# Reading a nanobody's interface with an FMN reductase-like protein

Target sequence: MSEILIINGSARLNGDTQKYISRLMEGLDYQQINLLEHYFLPYHYDNRYPPEDQFEGFAKEMLYHKHIVFATPVYWYAMSGRMKNFFDRLTDWVTTKKEVGRNLKGKTVQLIAVGTDGDLPDGFITPFMRTATYLEMDFKRYQYFNSGNLITEDELTEIRKSFFSFMQD

Starting nanobody sequence: EVQLVESGGGVVQPGGSLRLSCAASGSIFRIDVMAWYRQAPGKQRELVALIYRKGTIWSADSVKGRFTISRVNAKDTVYLQMNSLRPEDTALYYCYMIVAERYYEIGYWGQGTLVTVSS

Backbone model:
């Protein structure tokens, strides 16, 4: 029985983003959605989507879990295009499916970002903070992994402690 | 342990000004993001403004041109200069900071300072 949902916006199932997810979550129970494995269209103003559009299936998973983790590579100084598409579609949950958005209240949010530069560009975390605030979710922290840097076991141990400390209510 | 303490709240007439400050204390390596939130009675908490360590700023449309966020890194302090105050700015204002440890970043909240704008 998992309380943790990871939403992975990577363009690869086995790239660096997934490697860091796997190390962070080793030995733990969680659910993961890899956005690249799911068909969903960009936001439409008329809210009309073909029956095979999978975005509404994400609502069930989001509502079931207490702790939401967005994981994204840094593509062109921002979240991945798939993650951005997911965020644009959140409009459904505050317009035509308002009960979904209202029932996200109180859930926690963490961000995992993976890139090759020394730090995240300014402005990167703002959309995650603002979206969490709008949905009355609690943005707890973020974690940046520089894929060019070796992480020692001591470092990983400290990162894991911080990551899970905010999942204890 | 990091603690955030807000100050500068109070009662002011419409059109007036207030300056909020928030200082972090404790064992602090670096503060990556400093922000102000507010919550009016019966309303959702909203993000008012934030400032990154390198100076990049975001502000809510409802306060643009009236509120200015700034930070002094040497003092681990964030400020919110609030001008042209309106009754709808009445709220409990919270300081929020994302404090960097060597390997990870953690958000901390202040206790809040009350701003009342009344005729």
């Amino acid at each position: 029985m998992s309380e943790i949902l990871i939403i992975n916006g990577s363009a690869r199932l086995n790239g660096d983003t997934q490697k860091y997810i796997s190390r962070l979550m080793e030995g733990l129970d969680y659910q993961q959605i890899n956005l690249l494995e799911h068909y969903f269209l960009p936001y439409h103003y008329d809210n009309r989507y073909p029956p095979e559009d999978q975005f509404e299936g994400f609502a069930k998973e989001m509502l079931y879990h207490k702790h939401i983790v967005f994981a994204t590579p840094v593509y062109w100084y921002a979240m991945s295009g798939r993650m951005k598409n997911f965020f644009d579609r959140l409009t459904d949950w505050v317009t035509t499916k308002k009960e979904v958005g209202r029932n996200l209240k109180g859930k926690t949010v963490q961000l995992i970002a993976v890139g090759t530069d020394g730090d995240l560009p300014d402005g990167f975390i703002t959309p995650f903070m603002r979206t969490a605030t709008y949905l009355e979710m609690d943005f707890k922290r973020y974690q940046y992994f520089n894929s060019g840097n070796l992480i020692t076991e001591d470092e990983l141990t400290e990162i894991r402690k911080s990551f899970f400390s905010f999942m204890q209510d | 342990e990091v603690q955030l303490v807000e100050s500068g709240g109070g009662v002011v007439q419409p059109g007036g000004s207030l300056r909020l400050s928030c200082a972090a204390s404790g064992s602090i390596f670096r503060i990556d993001v400093m922000a102000w939130y507010r919550q009016a009675p019966g309303k959702q908490r909203e993000l008012v403004a934030l400032i990154y360590r390198k100076g990049t700023i975001w502000s809510a449309d409802s306060v643009k041109g009236r509120f200015t966020i700034s930070r002094v890194n040497a003092k681990d302090t964030v400020y919110l200069q609030m001008n042209s105050l309106r009754p709808e700015d009445t709220a409990l204002y919270y300081c929020y900071m994302i404090v960097a440890e060597r390997y990870y970043e953690i958000g901390y909240w202040g206790q809040g300072t009350l701003v009342t704008v009344s005729s």

The target is an NADPH-dependent FMN reductase-like domain-containing protein from Bacteroidota, possibly a single domain of it. The site spans a loop and helix from Asp122 to Tyr134, a stretch from Phe139 to Gln143 that enters a strand, and a helix from Glu155 to Phe166. The nanobody's second binding loop, CDR2, meets the first region, while its third, CDR3, covers the other two.

Numbering is sequential along each chain, with no antibody scheme, so every residue numbered above 119 is the target's. All structures and all changes in binding are computed, not measured. Each variant is made from and compared with the baseline, the best design so far.

## CDR3 along the strand and neighboring helix

With tryptophan in place of Tyr103, predicted affinity holds about level, and tyrosine stays. The tyrosine rests against Glu155, Glu158 and Ile159 on the target helix, while its backbone hydrogen-bonds to Gln143. Tryptophan keeps all of this except the Glu158 contact, so the larger ring finds no new partner.

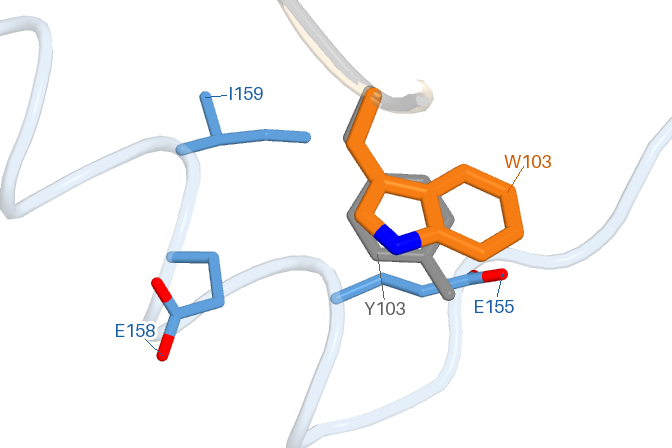
Tryptophan (orange, new) in place of Tyr103 (gray, old), with target Glu155, Glu158 and Ile159 in blue. Here and below, any dashes link polar atoms that lie close in one sampled model; the discussion ignores those that don't recur across predictions.

Glutamate in place of Gly107 makes predicted affinity fall sharply. The glycine forms a backbone-to-backbone hydrogen bond with target Lys140, whereas the variant cannot be placed reliably on the target. Lacking a side chain, glycine may allow a close approach or a backbone shape that glutamate cannot.

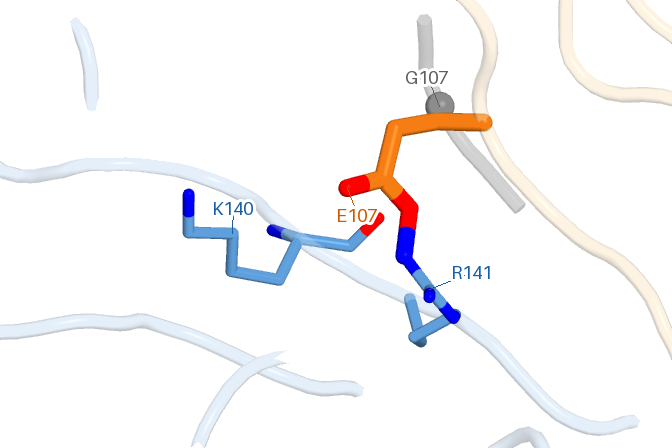
Glutamate in place of Gly107, near target Lys140 and Arg141.

With glutamine in place of Tyr103, predicted affinity falls. No dependable bound arrangement emerges. Since tryptophan is tolerated, the likely loss is a broad ring to cover target Ile159 and the carbon stems of the nearby glutamates.

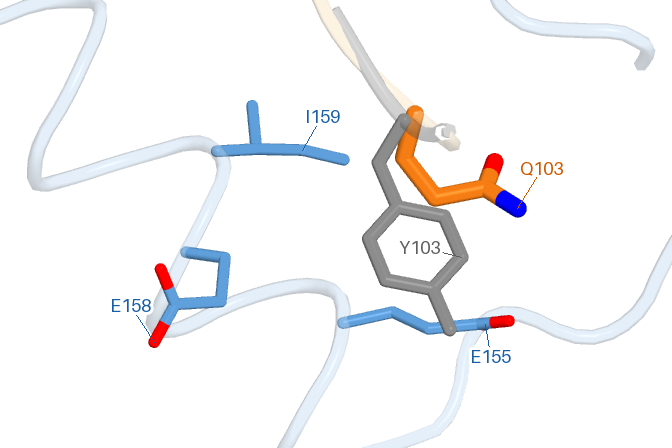
Glutamine in place of Tyr103, overlaid on the baseline pose beside target Glu155, Glu158 and Ile159.

Tryptophan in place of Tyr104 leaves predicted affinity about the same and is not kept. Either ring lies against target Glu158, Ile159 and Ser162. Tryptophan adds a hydrogen bond to Ser162, and nanobody Glu105 gains a backbone bond with Tyr142, but nanobody Val33 loses touch with Ile125. These changes may offset each other.

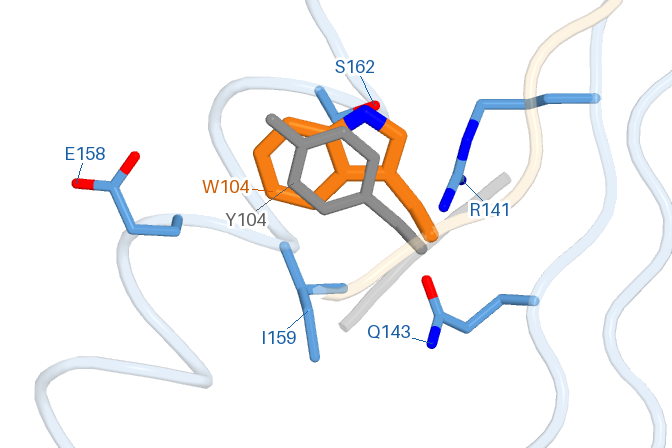
Tryptophan in place of Tyr104, with target Glu158, Ile159 and Ser162.

## CDR2 and the middle of the interface

Threonine in place of Tyr52 brings a fall in predicted affinity. The tyrosine nestles against target Asp122, Gly123 and Ile125, where the loop becomes a helix. It hydrogen-bonds to the backbones of Gly123, Ile125 and Thr126 and to the Thr126 side chain. The variant's placement is uncertain, but threonine is probably too short to bring its own hydroxyl there.

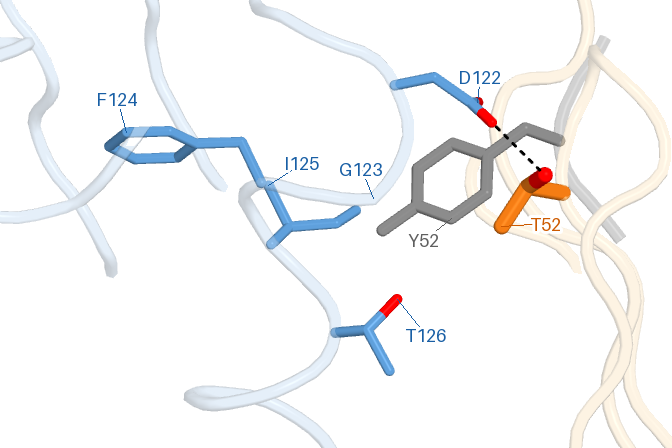
Threonine in place of Tyr52, beside target Asp122 through Thr126.

When lysine in place of Thr56 comes with aspartate in place of Trp58, predicted affinity falls. In the baseline, Thr56 touches and hydrogen-bonds to target Asp122, and Trp58 leans on Thr126 and Arg130. The new charges look complementary to Asp122 and Arg130, yet no convincing complex results. Exposed charge pairs may not repay the lost fit, though neither replacement can be blamed alone.

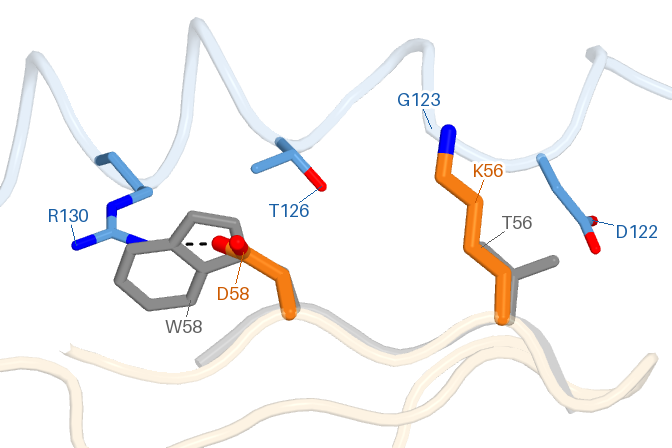
Lysine in place of Thr56 and aspartate in place of Trp58, with target Asp122, Thr126 and Arg130.

The next variant has isoleucine in place of Val33, in CDR1, and valine in place of Ile98, in CDR3, and its predicted affinity falls. Position 33 still touches target Ile125, and position 98 still touches Tyr142. The contacts do not explain the loss or say which replacement causes it.

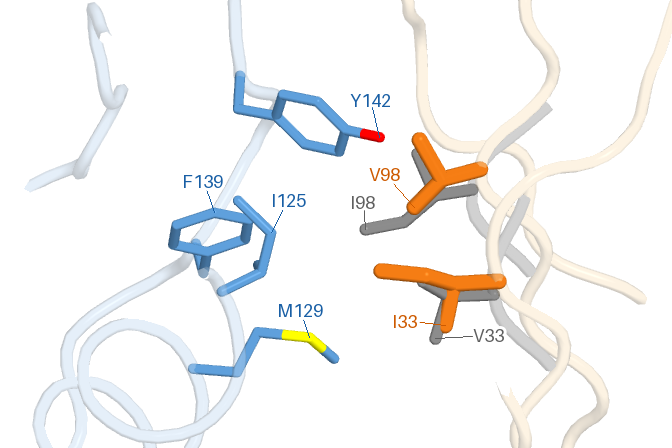
Isoleucine in place of Val33 and valine in place of Ile98, with target Ile125 and Tyr142.

With arginine in place of both Thr56 and Trp58, predicted affinity falls steeply. The hydrogen bond to target Asp122 and the ring against Thr126 and Arg130 give way to an unresolved arrangement. Repulsion between the new Arg58 and target Arg130 is plausible, but both variants at this pair also remove the same well-fitted side chains.

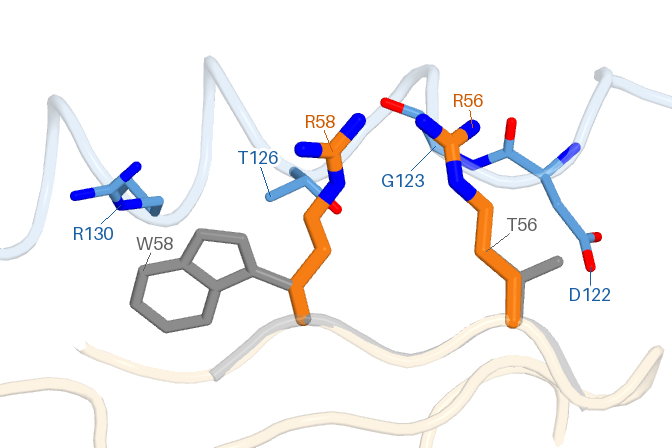
Arginine in place of Thr56 and Trp58, overlaid on the baseline pose near target Asp122 and Arg130.

## Around target Tyr142 and Ile125

Phenylalanine in place of Glu105 makes predicted affinity rise, and this variant becomes the baseline. The glutamate touches target Tyr142 and hydrogen-bonds through its backbone to Arg141. Phenylalanine also touches Tyr142 but pairs its backbone with that residue's, while nanobody Tyr104 gains contact with Arg141. A ring probably suits this aromatic neighbor better than a carboxylate, which is costly to shield from water.

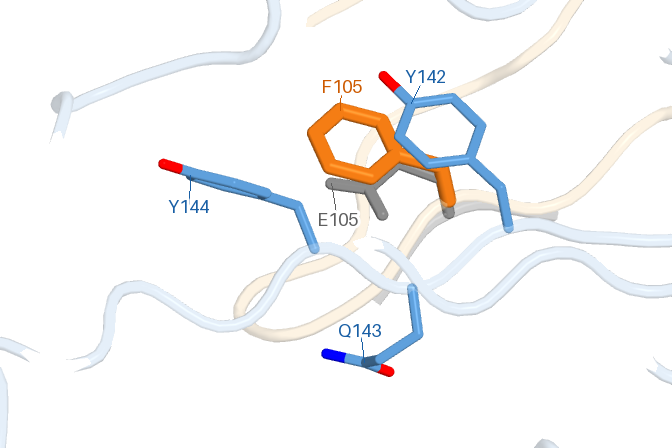
Phenylalanine in place of Glu105, with target Tyr142, Gln143 and Tyr144.

With phenylalanine in place of Tyr52, predicted affinity falls a long way, and the nanobody's position becomes uncertain. Only a hydroxyl has been removed, which suggests that its hydrogen bonds around target Gly123, Ile125 and Thr126 help anchor CDR2.

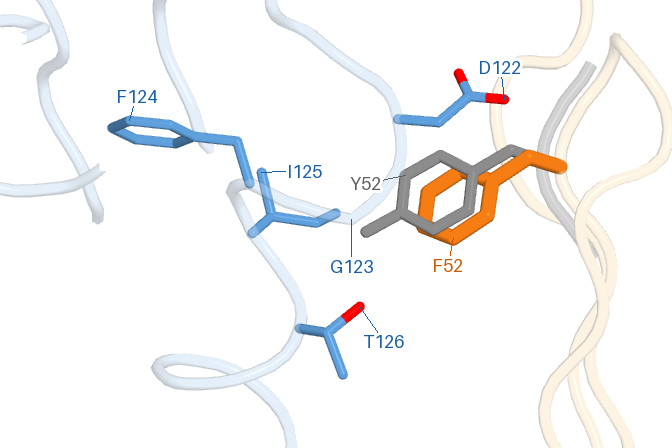
Phenylalanine in place of Tyr52, near target Gly123, Ile125 and Thr126.

Tyrosine in place of Ile98 produces a large rise in predicted affinity and joins Phe105 in the baseline. Isoleucine reaches only target Tyr142. Tyrosine also reaches Met129 and Phe139 and hydrogen-bonds to the Phe139 backbone. Nearby nanobody contacts shift: Val33 trades Ile125 for Met129, which Tyr96 no longer touches, while Tyr52 bonds to the Ile125 backbone and Trp58 meets Thr126. The new ring appears to fill a nonpolar space between helix and strand while finding a partner for its polar tip.

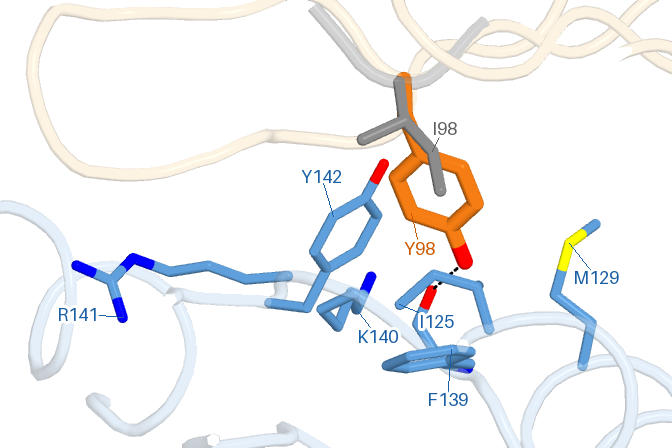
Tyrosine in place of Ile98, among target Met129, Phe139 and Tyr142.

## Along the CDR3 loop

Phenylalanine in place of Tyr104 hardly moves predicted affinity, so the baseline stands. Both rings contact target Arg141, Gln143, Ile159 and Ser162. Phenylalanine adds Phe163, and nanobody Arg102 gains a salt bridge to Glu158, without evident benefit. This hydroxyl, unlike that of Tyr52, seems dispensable.

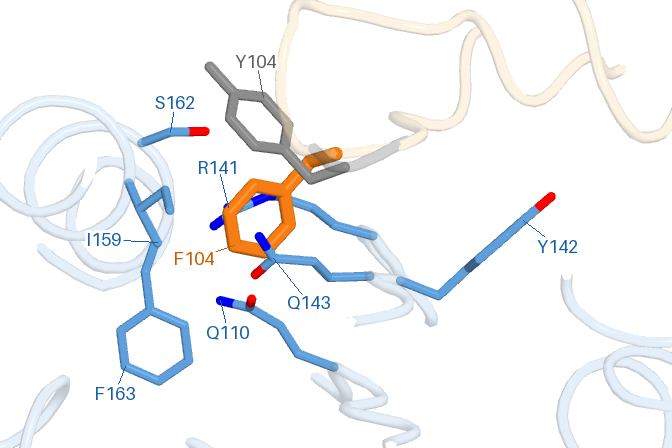
Phenylalanine in place of Tyr104, with target Arg141, Gln143, Ile159, Ser162 and Phe163.

Combining phenylalanine in place of Tyr104 with methionine in place of Phe105 makes predicted affinity fall sharply. Methionine keeps the contact and backbone bond with target Tyr142, although position 104 loses Gln143 and nanobody Val33 loses Met129. Because Phe104 alone is neutral, suspicion rests on methionine, whose flexible chain may cover Tyr142 less well than a flat ring.

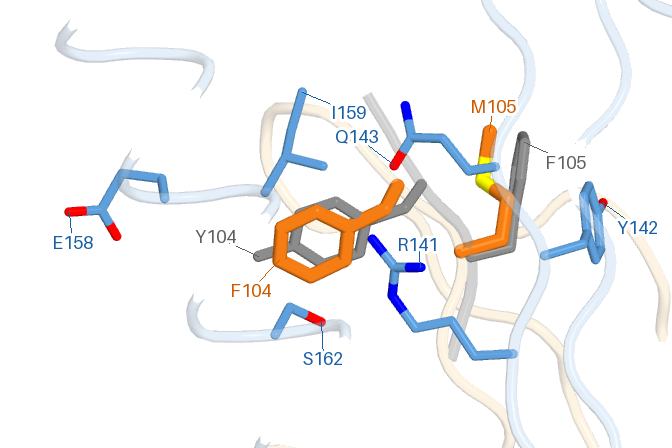
Phenylalanine in place of Tyr104 and methionine in place of Phe105, with target Arg141, Tyr142 and Ile159.

With isoleucine in place of Val99, predicted affinity is essentially unchanged, and valine stays. Neither residue makes lasting contact with the target, so the extra carbon presumably has little to act on.

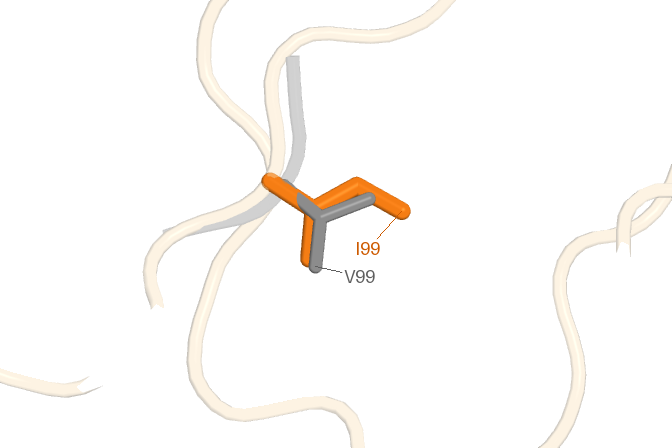
Isoleucine in place of Val99, with no target residue near enough to draw.

## The flanks of the site

Arginine in place of Leu50, together with serine in place of Gly107, causes a large fall in predicted affinity. Leu50, in CDR2, sits against target Thr126 and Met129, and Gly107 pairs with the Lys140 backbone. The variant yields no trustworthy geometry. A charge against methionine or a side chain at the glycine position could each be harmful, and their effects cannot be separated.

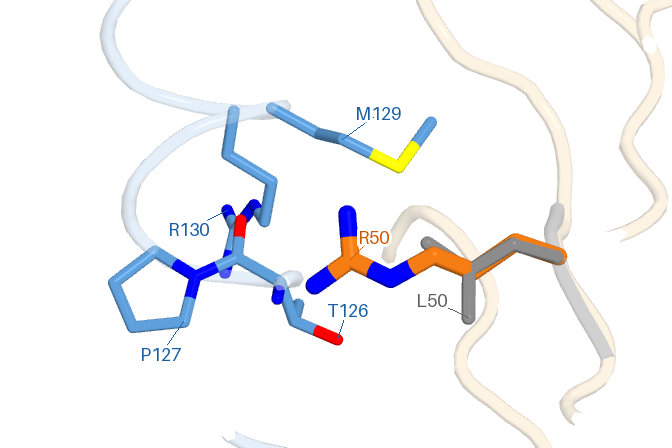
Arginine in place of Leu50, overlaid on the baseline pose near target Thr126, Met129 and Arg130.

Phenylalanine in place of Tyr103 keeps predicted affinity roughly steady and is not adopted. The ring still covers target Glu155 and Ile159, while a hydrogen bond to Glu155 disappears and a backbone bond to Gln143 appears. Alongside the tryptophan and glutamine results, this suggests that the ring is what matters.

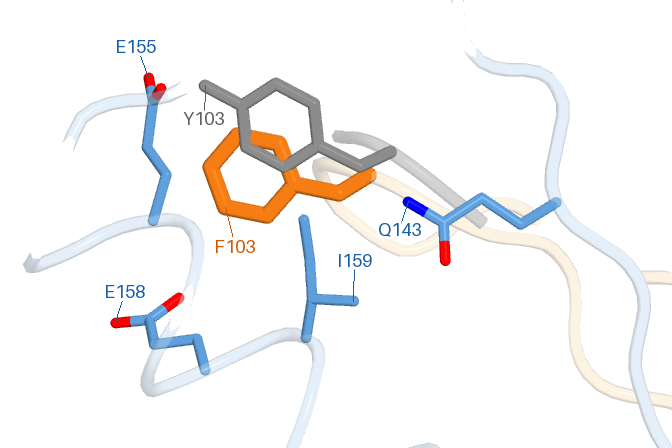
Phenylalanine in place of Tyr103, with target Gln143, Glu155 and Ile159.

With tryptophan in place of Tyr52, predicted affinity falls heavily. Tryptophan still touches target Asp122, Gly123 and Ile125 but makes none of tyrosine's hydrogen bonds. Nanobody Val33 loses Met129, and Trp58 loses Thr126. A new salt bridge from nanobody Arg53 to target Asp119 and a contact from Tyr98 to Ile125 evidently do not compensate. Bulk seems no substitute for a well-placed hydroxyl.

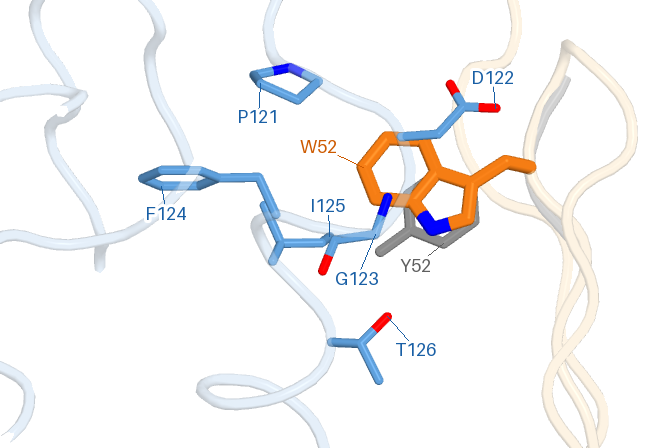
Tryptophan in place of Tyr52, beside target Pro121 through Thr126.

With lysine in place of Arg102 and phenylalanine in place of Tyr104, predicted affinity rises, and both replacements are kept. Arginine forms a salt bridge with target Glu155, whereas lysine has no persistent partner. Phe104 retains the contacts with Arg141, Gln143, Ile159 and Ser162. Since Phe104 alone is neutral, the gain seems to need the lysine, perhaps in combination, but the contacts do not explain it.

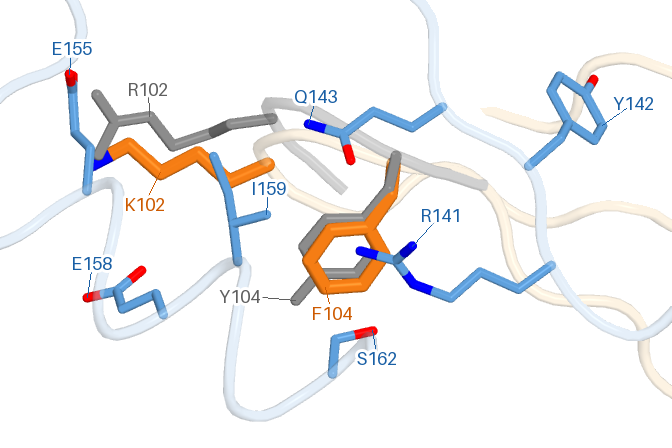
Lysine in place of Arg102 and phenylalanine in place of Tyr104, with target Arg141, Glu155 and Ile159.

## The whole interface

The best design carries Tyr98, Lys102, Phe104 and Phe105, all in CDR3. Its predicted affinity is far above that of the starting nanobody, and its interface is modelled with confidence.

Final nanobody sequence: EVQLVESGGGVVQPGGSLRLSCAASGSIFRIDVMAWYRQAPGKQRELVALIYRKGTIWSADSVKGRFTISRVNAKDTVYLQMNSLRPEDTALYYCYMYVAEKYFFIGYWGQGTLVTVSS

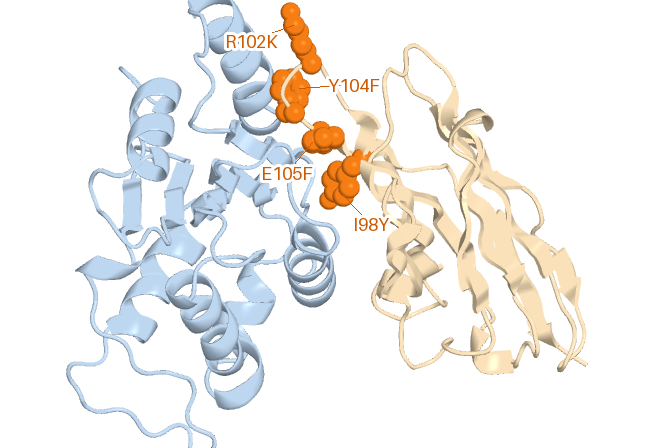
The final complex, with the target pale blue, the nanobody pale orange and the replaced side chains as orange spheres.

The predictions favor a binder that lays aromatic rings along the target's strand and neighboring helices. Tyrosine at 98 spans Met129, Phe139 and Tyr142, and phenylalanine at 105 covers Tyr142. Positions 103 and 104 accept tyrosine, phenylalanine or tryptophan against Ile159, and lysine at 102 is favored alongside Phe104. In CDR2, they favor tyrosine at 52, apparently for both its reach and its hydroxyl.

They also favor keeping Gly107 and, on evidence from paired replacements only, Leu50, Thr56 and Trp58. The changes to avoid are trading interface rings for flexible chains, crowding the backbone contact with target Lys140, and adding charges to CDR2 merely because an opposite charge lies nearby.